Engineer: The target is small ribosomal subunit protein uS17c, with this sequence: MPIKEKVGIVVSNKMEKTIVVKVENRYSHPIYSKIVVKTKKYLAHDEDNICNIGDQVLLQESRPLSKRKRWTIIKILSKSSLN

The starting design is a 94-residue minibinder: SKEAVRRLKRRIRRFLKKHMIIDEEALNALVNFMVVVVDLMDEPPTKKELRDWADMFADIMGGDKADEMRRILKNHVDKYFDTLVNLLAILANQ

This is the structural model for those sequences.
Amino acid sequence: MPIKEKVGIVVSNKMEKTIVVKVENRYSHPIYSKIVVKTKKYLAHDEDNICNIGDQVLLQESRPLSKRKRWTIIKILSKSSLN
Amino acid sequence: SKEAVRRLKRRIRRFLKKHMIIDEEALNALVNFMVVVVDLMDEPPTKKELRDWADMFADIMGGDKADEMRRILKNHVDKYFDTLVNLLAILANQ
Repeated sequence: MPIKEKVGIVVSNKMEKTIVVKVENRYSHPIYSKIVVKTKKYLAHDEDNICNIGDQVLLQESRPLSKRKRWTIIKILSKSSLN
Repeated sequence: SKEAVRRLKRRIRRFLKKHMIIDEEALNALVNFMVVVVDLMDEPPTKKELRDWADMFADIMGGDKADEMRRILKNHVDKYFDTLVNLLAILANQ
């Protein structure tokens, strides 16, 4: 199985090594042929505490053989202009 | 801010101690979990959602104690679900 990746915006970093990321998913409605946008929040691991609220981040799901399913940041794609 | 987070943790801690019987280790884990849940939820969560979030939180925060943390959190979610949802409603109403 391919490793799942997601792109989202950090909305919380209140706990060390942990961020909450808001992700938009876009898909065509199977019947109406219009774009549906849904958002979902994910808990992700930020081992080095490098993410700030507003940053755009790339998340990766744990590898398929891992017993622990979690999201981890891979890199910051865009930094927030706010400190 | 760090100070805002400390105030939130104290508020959550005070509430939990008042409404359940809980030892200090479990209390610390549950307080930290609820801080994250406040930001994860968009609406009052179901028990299944809280249990799923507890799994993820334990996997991220538990280190070599992840299984113990998972058990603690899920047991308290199962036993005190209504209490936890009430707390979340109070916090979200601010």

Where do they meet?

Analyst: The target offers strand residues S12, T18, V20 and K41 through H45, flanked by loops at K14 through K17 and at the positively charged K67 through R70. The binder covers this site mainly with helices 2 and 3. All structures and outcomes here are computed, and none has been confirmed by experiment. Each design is made from, and compared with, the best one so far, called the template.

Engineer: What does the swap D59A do?

Analyst: Binder D59, in helix 3, rests against target R68 and has a backbone hydrogen bond with target R70. The swap is predicted to be harmless, with no real gain, so the template stays. A59 touches target R70, while the binder's own R70 and K74 now lie near the like charge of target R68. The acid at 59 seems dispensable here.

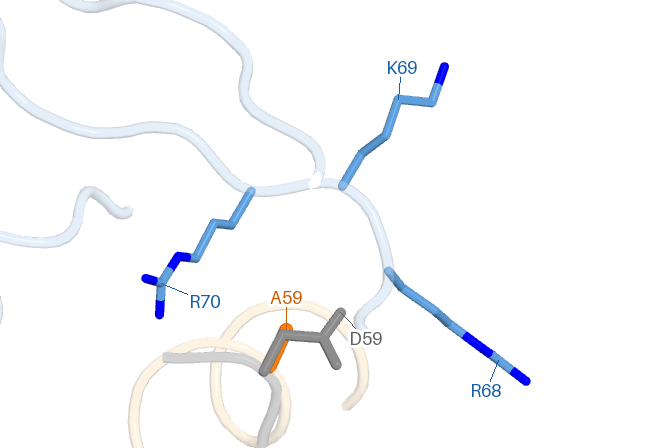
D59A beside target R68, K69 and R70, with the old side chain gray, the new one orange and target residues blue. In every panel, a dashed line is a polar contact in that particular model; some don't hold up in repeat predictions, and the text doesn't count them.

Engineer: And V5S/D39G?

Analyst: Binder V5, in helix 1, touches target K14. Binder D39, in helix 2, forms a salt bridge with that lysine, a hydrogen bond with target S12 and a backbone hydrogen bond with target K41. The pair is predicted to be very harmful, and the binder cannot be placed reliably. Losing the aspartate's polar network is a likely cause, though V5S may contribute.

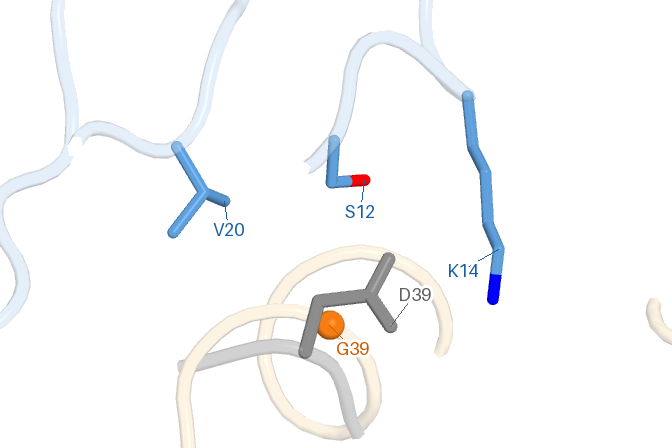
D39G, laid onto the template's pose, with target S12, K14 and V20.

Engineer: How about V5Y/V35E/D59R?

Analyst: Binder V5 and helix 2's V35 both meet target K14, with V35 also reaching target M15, while binder D59 lies by target R68 and R70. These swaps are predicted to be strongly harmful, leaving the binding position uncertain. Glutamate may suit the nonpolar methionine poorly, and arginine may repel the basic loop, but the effects cannot be separated.

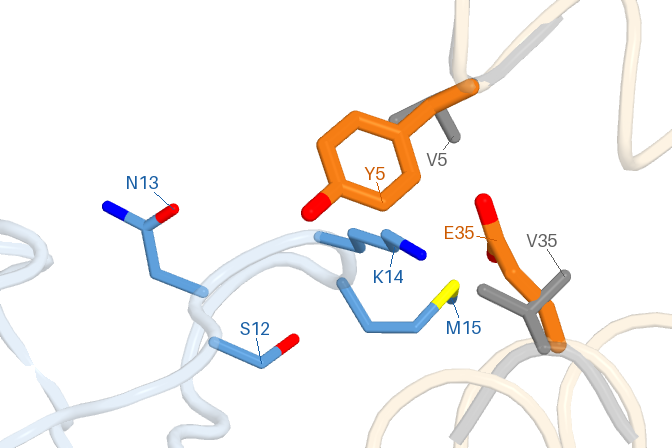
V35E and V5Y, laid onto the template's pose, near target K14 and M15.

Engineer: What happens with K9Y/M61Y?

Analyst: Binder K9, in helix 1, leans on target M15, and binder M61, in helix 3, only grazes target M15, E16 and T18. The prediction is that this is very harmful, with no dependable arrangement of the complex. Two aromatic rings might crowd the area around the target's methionine.

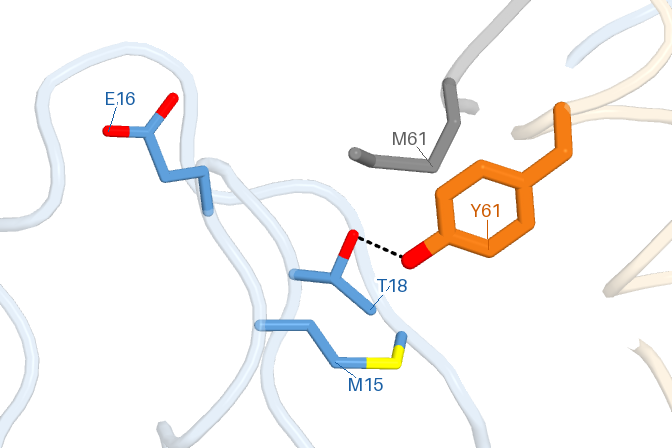
M61Y with target M15, E16 and T18.

Engineer: And D39H/F57L/I60T?

Analyst: Binder D39 holds target S12 and K14. In helix 3, binder F57 and I60 cover target L43, and I60 extends to target A44, H45 and R70. The combination is predicted to be severely harmful. No trustworthy placement emerges, perhaps because the salt bridge and the hydrophobic cover are disturbed together.

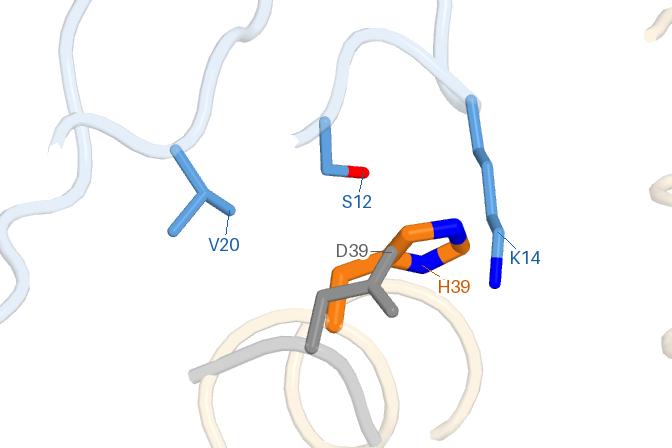
D39H, laid onto the template's pose, with target S12, K14 and V20.

Engineer: What about M61L alone?

Analyst: Binder M61 has only that glancing contact with target M15, E16 and T18. Leucine is predicted to be harmful, and the binder's position becomes doubtful. Such light contacts hardly explain this, though a branched nonpolar side chain may fit this partly polar edge less well than flexible methionine.

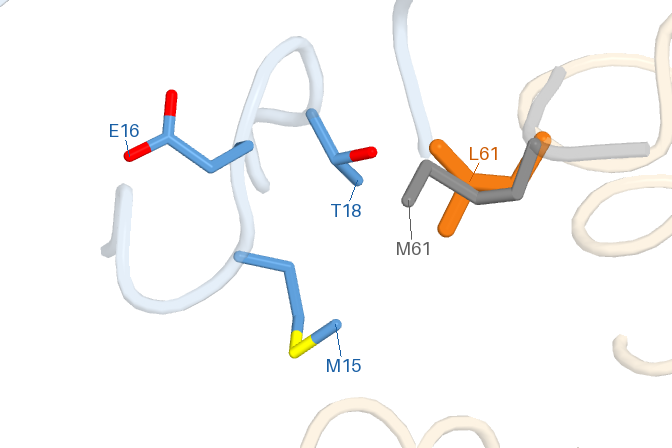
M61L beside target M15, E16 and T18.

Engineer: How does M61Q/G63E fare?

Analyst: Along with M61, this changes binder G63, a loop residue with a backbone hydrogen bond to target R68. The pair is predicted to be helpful and becomes the template. Binder Q61 has no persistent target contact, E63 lies against target R68, and binder D59 loses its backbone bond to target R70. Glutamine may suit the polar edge, or glutamate the basic loop; neither can be credited alone.

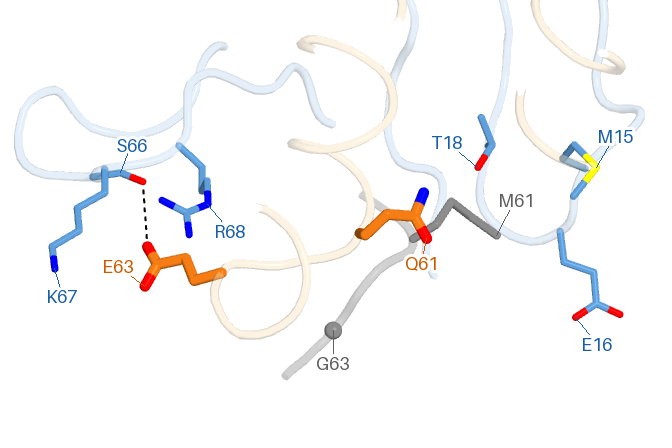
M61Q and G63E with target M15, E16, T18, K67 and R68.

Engineer: What does D39S do on that template?

Analyst: Binder D39 links to target S12, K14 and K41. This single swap is predicted to be very harmful, and the complex has no well-defined geometry. Serine can form hydrogen bonds but is shorter and neutral, so the aspartate's reach and its charge opposite the target's K14 probably matter.

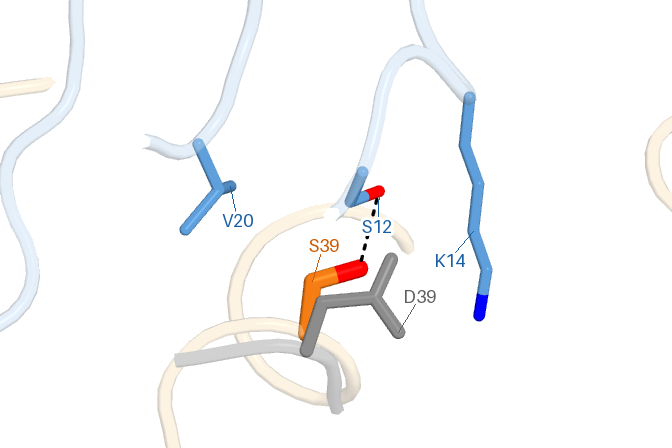
D39S with target S12, K14 and V20.

Engineer: And L40E/G62Y?

Analyst: Binder L40, in helix 2, sits on target V20, K41 and L43, while binder G62, ending helix 3, just brushes target R68. Together the swaps are predicted to be highly harmful, with no credible docking. A charge on that hydrophobic patch is probably costly, and tyrosine may not fit where glycine does.

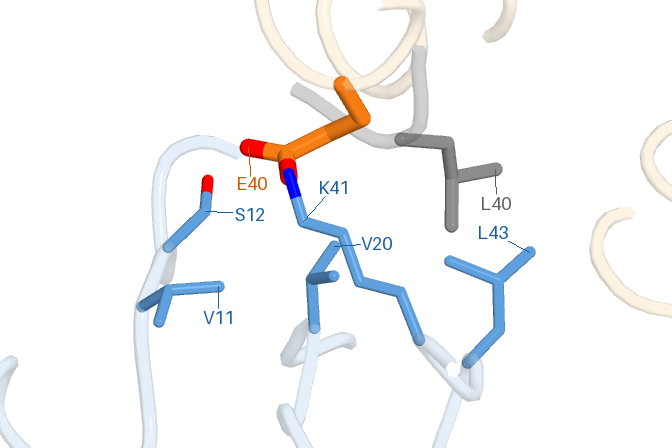
L40E with target V20, K41 and L43.

Engineer: What comes of V36I/D59P?

Analyst: Binder V36, in helix 2, contacts target M15 and L43, and in this template binder D59 touches target R68 and K69. The design's swaps are predicted to be very harmful, and its placement is unresolved. Since alanine is tolerated at 59, proline distorting helix 3 is likelier than a need for the acid. Isoleucine could also overfill position 36.

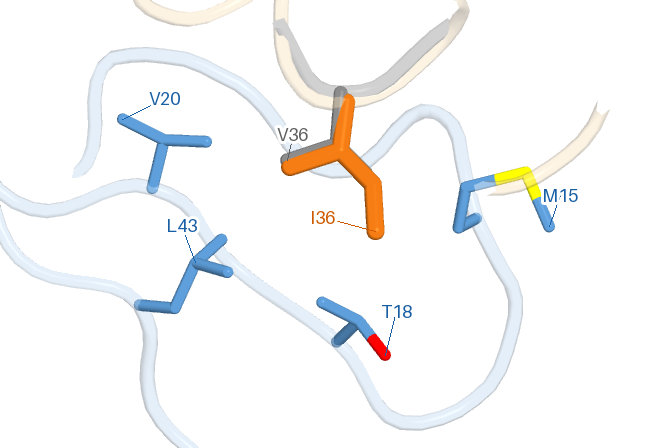
V36I, laid onto the template's pose, with target M15, T18, V20 and L43.

Engineer: How about I21D/E63G?

Analyst: Both are binder loop positions: I21 has no lasting contact with the target, and E63 meets target R68. This pair is predicted to be harmful. Neither new residue holds the target, and the binder shifts, so target M15 meets binder M56, F57 and I60 instead of K9, N32 and V35. Aspartate at 21 might alter the binder's own packing, but the contacts do not identify the cause.

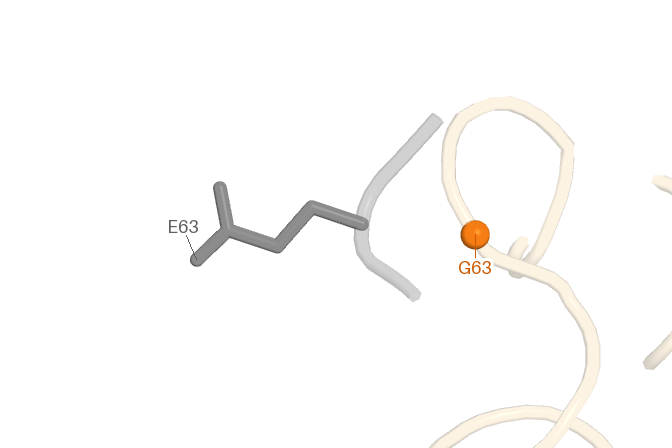
E63G, with the old binder laid onto the new pose and no target residue near enough to draw.

Engineer: And F57G/I60V?

Analyst: Binder F57 and I60 share target L43, and I60 also meets target A44 and H45, with a backbone hydrogen bond to target R70. Shrinking both is predicted to be strongly harmful, leaving no reliable binding position. The target's leucine probably loses much of its cover, and glycine may also loosen the helix.

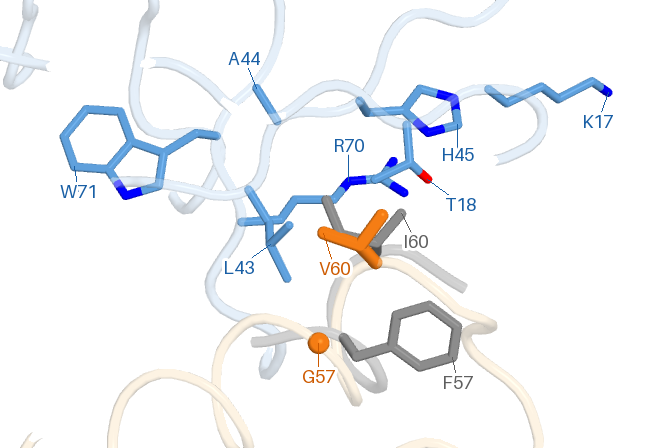
I60V and F57G with target T18, L43, A44, H45 and R70.

Engineer: What about I60K by itself?

Analyst: Binder I60 lies over target L43, A44 and H45, next to target R70. Lysine there is predicted to be very harmful, and the binder finds no convincing place on the target. It brings a positive charge to a largely nonpolar spot beside a basic loop, which likely hurts both packing and electrostatics.

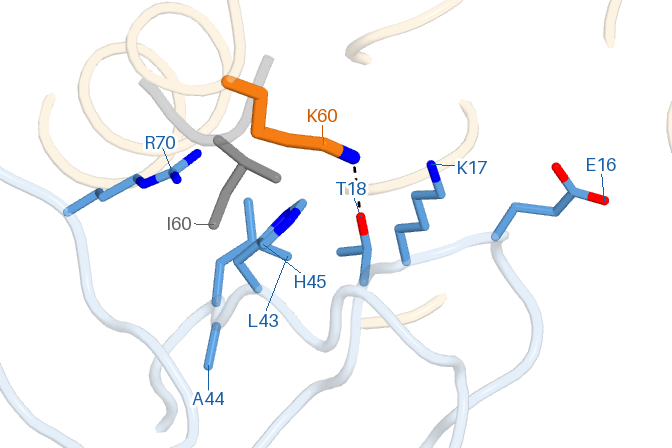
I60K with target L43, A44, H45 and R70.

Engineer: How does V35Y/F57L do?

Analyst: Binder V35 touches target K14 and M15, and binder F57 touches target L43. A very harmful effect is predicted, with the interface too uncertain to read. Tyrosine may be too bulky at 35, or leucine a poor substitute for the ring at 57. Neither swap appears alone.

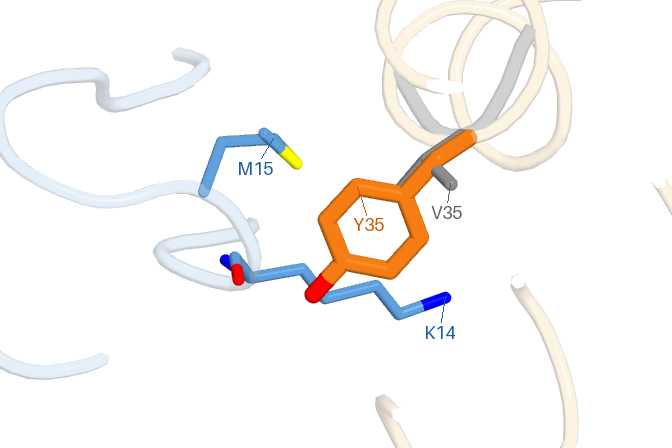
V35Y, laid onto the template's pose, with target K14 and M15.

Engineer: And M56S?

Analyst: Binder M56, in helix 3, lies against target Y42 and L43. The swap is predicted to be helpful, so it joins M61Q/G63E in the template. Serine keeps the contact with target L43 and gives up the one with Y42. A smaller side chain may let the helix settle more comfortably against the strand.

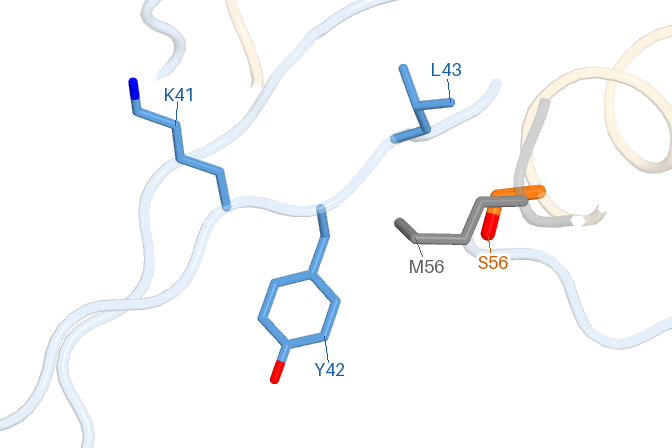
M56S with target K41, Y42 and L43.

Engineer: What does S56W/E63W do?

Analyst: Binder S56 meets target L43, and binder E63 meets target R68. The tryptophans are predicted to be severely harmful, and no clear binding arrangement remains. Crowding at 56 would agree with the gain from serine, although the change at 63 could share the blame.

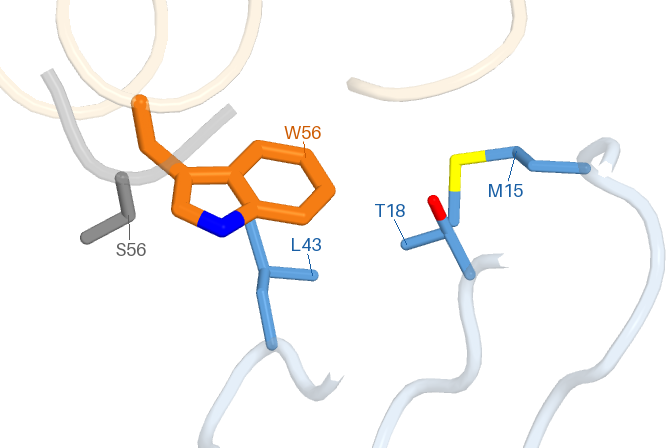
S56W with target M15, T18 and L43.

Engineer: How about E25K/S56A/E63G?

Analyst: Binder E25, in helix 2, makes no consistent target contact, while S56 and E63 touch target L43 and R68 respectively. This set is predicted to be helpful and becomes the template. Binder K25 stays out of steady contact, A56 keeps target L43, and G63 regains its backbone hydrogen bond to target R68. Binder D59 gains hydrogen bonds involving backbone atoms with target K69 and R70, binder L40 adds target Y42, and binder K9 leaves target M15.

A better fit along the basic loop may explain the gain. Yet E63G is also part of the harmful I21D/E63G pair, so glycine cannot take the credit by itself.

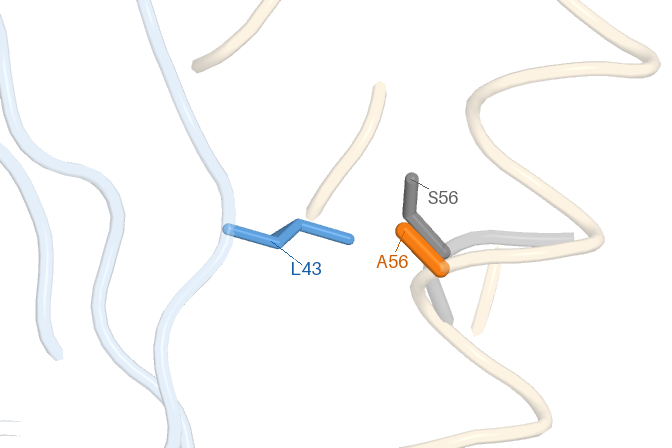
S56A beside target L43.

Engineer: And I60T/D67A?

Analyst: Binder I60 now contacts target T18, L43, A44, H45 and R70, and binder D67, in helix 4, forms a salt bridge with target K67. The pair is predicted to be very harmful. Threonine keeps target T18 and H45, adding a backbone hydrogen bond to the latter, but loses the rest, and A67 has no stable partner. Binder L40 loses target Y42, and binder D59 its bond to target K69. Target R68 gains a salt bridge with binder D55 but also has the binder's positive R70 nearby. Lost hydrophobic packing and the lost bridge at 67 probably outweigh the new bonds.

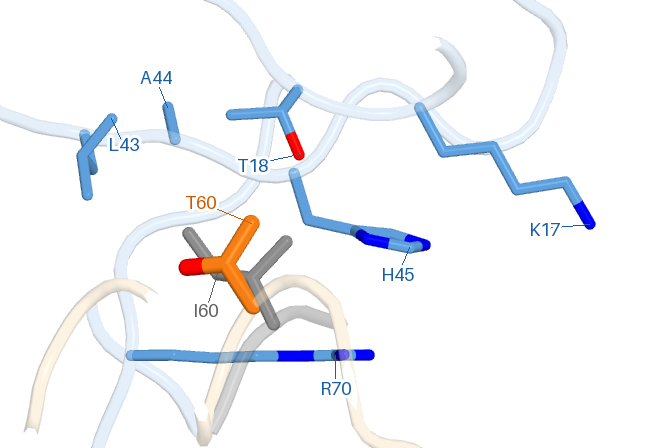
I60T with target T18, L43, A44, H45 and R70.

Engineer: Which design is best overall?

Analyst: The one carrying E25K/M56A/M61Q relative to the start, with position 63 back at glycine. Its sequence is: SKEAVRRLKRRIRRFLKKHMIIDEKALNALVNFMVVVVDLMDEPPTKKELRDWADAFADIQGGDKADEMRRILKNHVDKYFDTLVNLLAILANQ

It is predicted to be far better than the starting design, and its interface is modelled with confidence. In this complex, binder Q61 hydrogen bonds to target T18 and the backbone of target E16, contacts it lacks when first introduced.

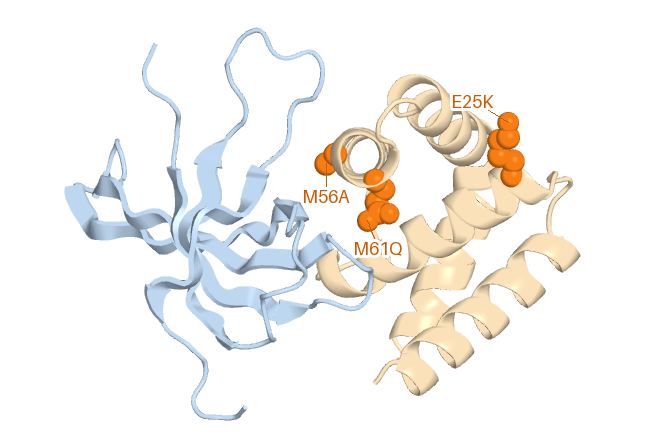
The whole final complex, with the target pale blue, the binder pale orange and side chains that differ from the start as orange spheres.

Engineer: So what does this target want from a binder?

Analyst: The predictions favor a hydrophobic center with polar partners around it. Binder V35, V36, L40, F57 and I60 cover the surface around target M15, V20 and L43, while binder D39 pairs with target S12 and K14. Single swaps give the clearest support for aspartate at 39, nonpolar isoleucine at 60 and a small side chain at 56. At the rim, the favored design has glutamine at 61 and the acids D42 and D67 facing target K41 and K67, though their separate contributions are uncertain. Position 59 can do without its acid.

The predictions argue against removing the charge at 39, adding a positive one at 60, or putting leucine at 61. With less certainty, because those swaps come in groups, they also disfavor charges at 35 or 40, shrinking 57 or 60, proline within helix 3, and new bulky aromatics at 35, 56 or 61 through 63.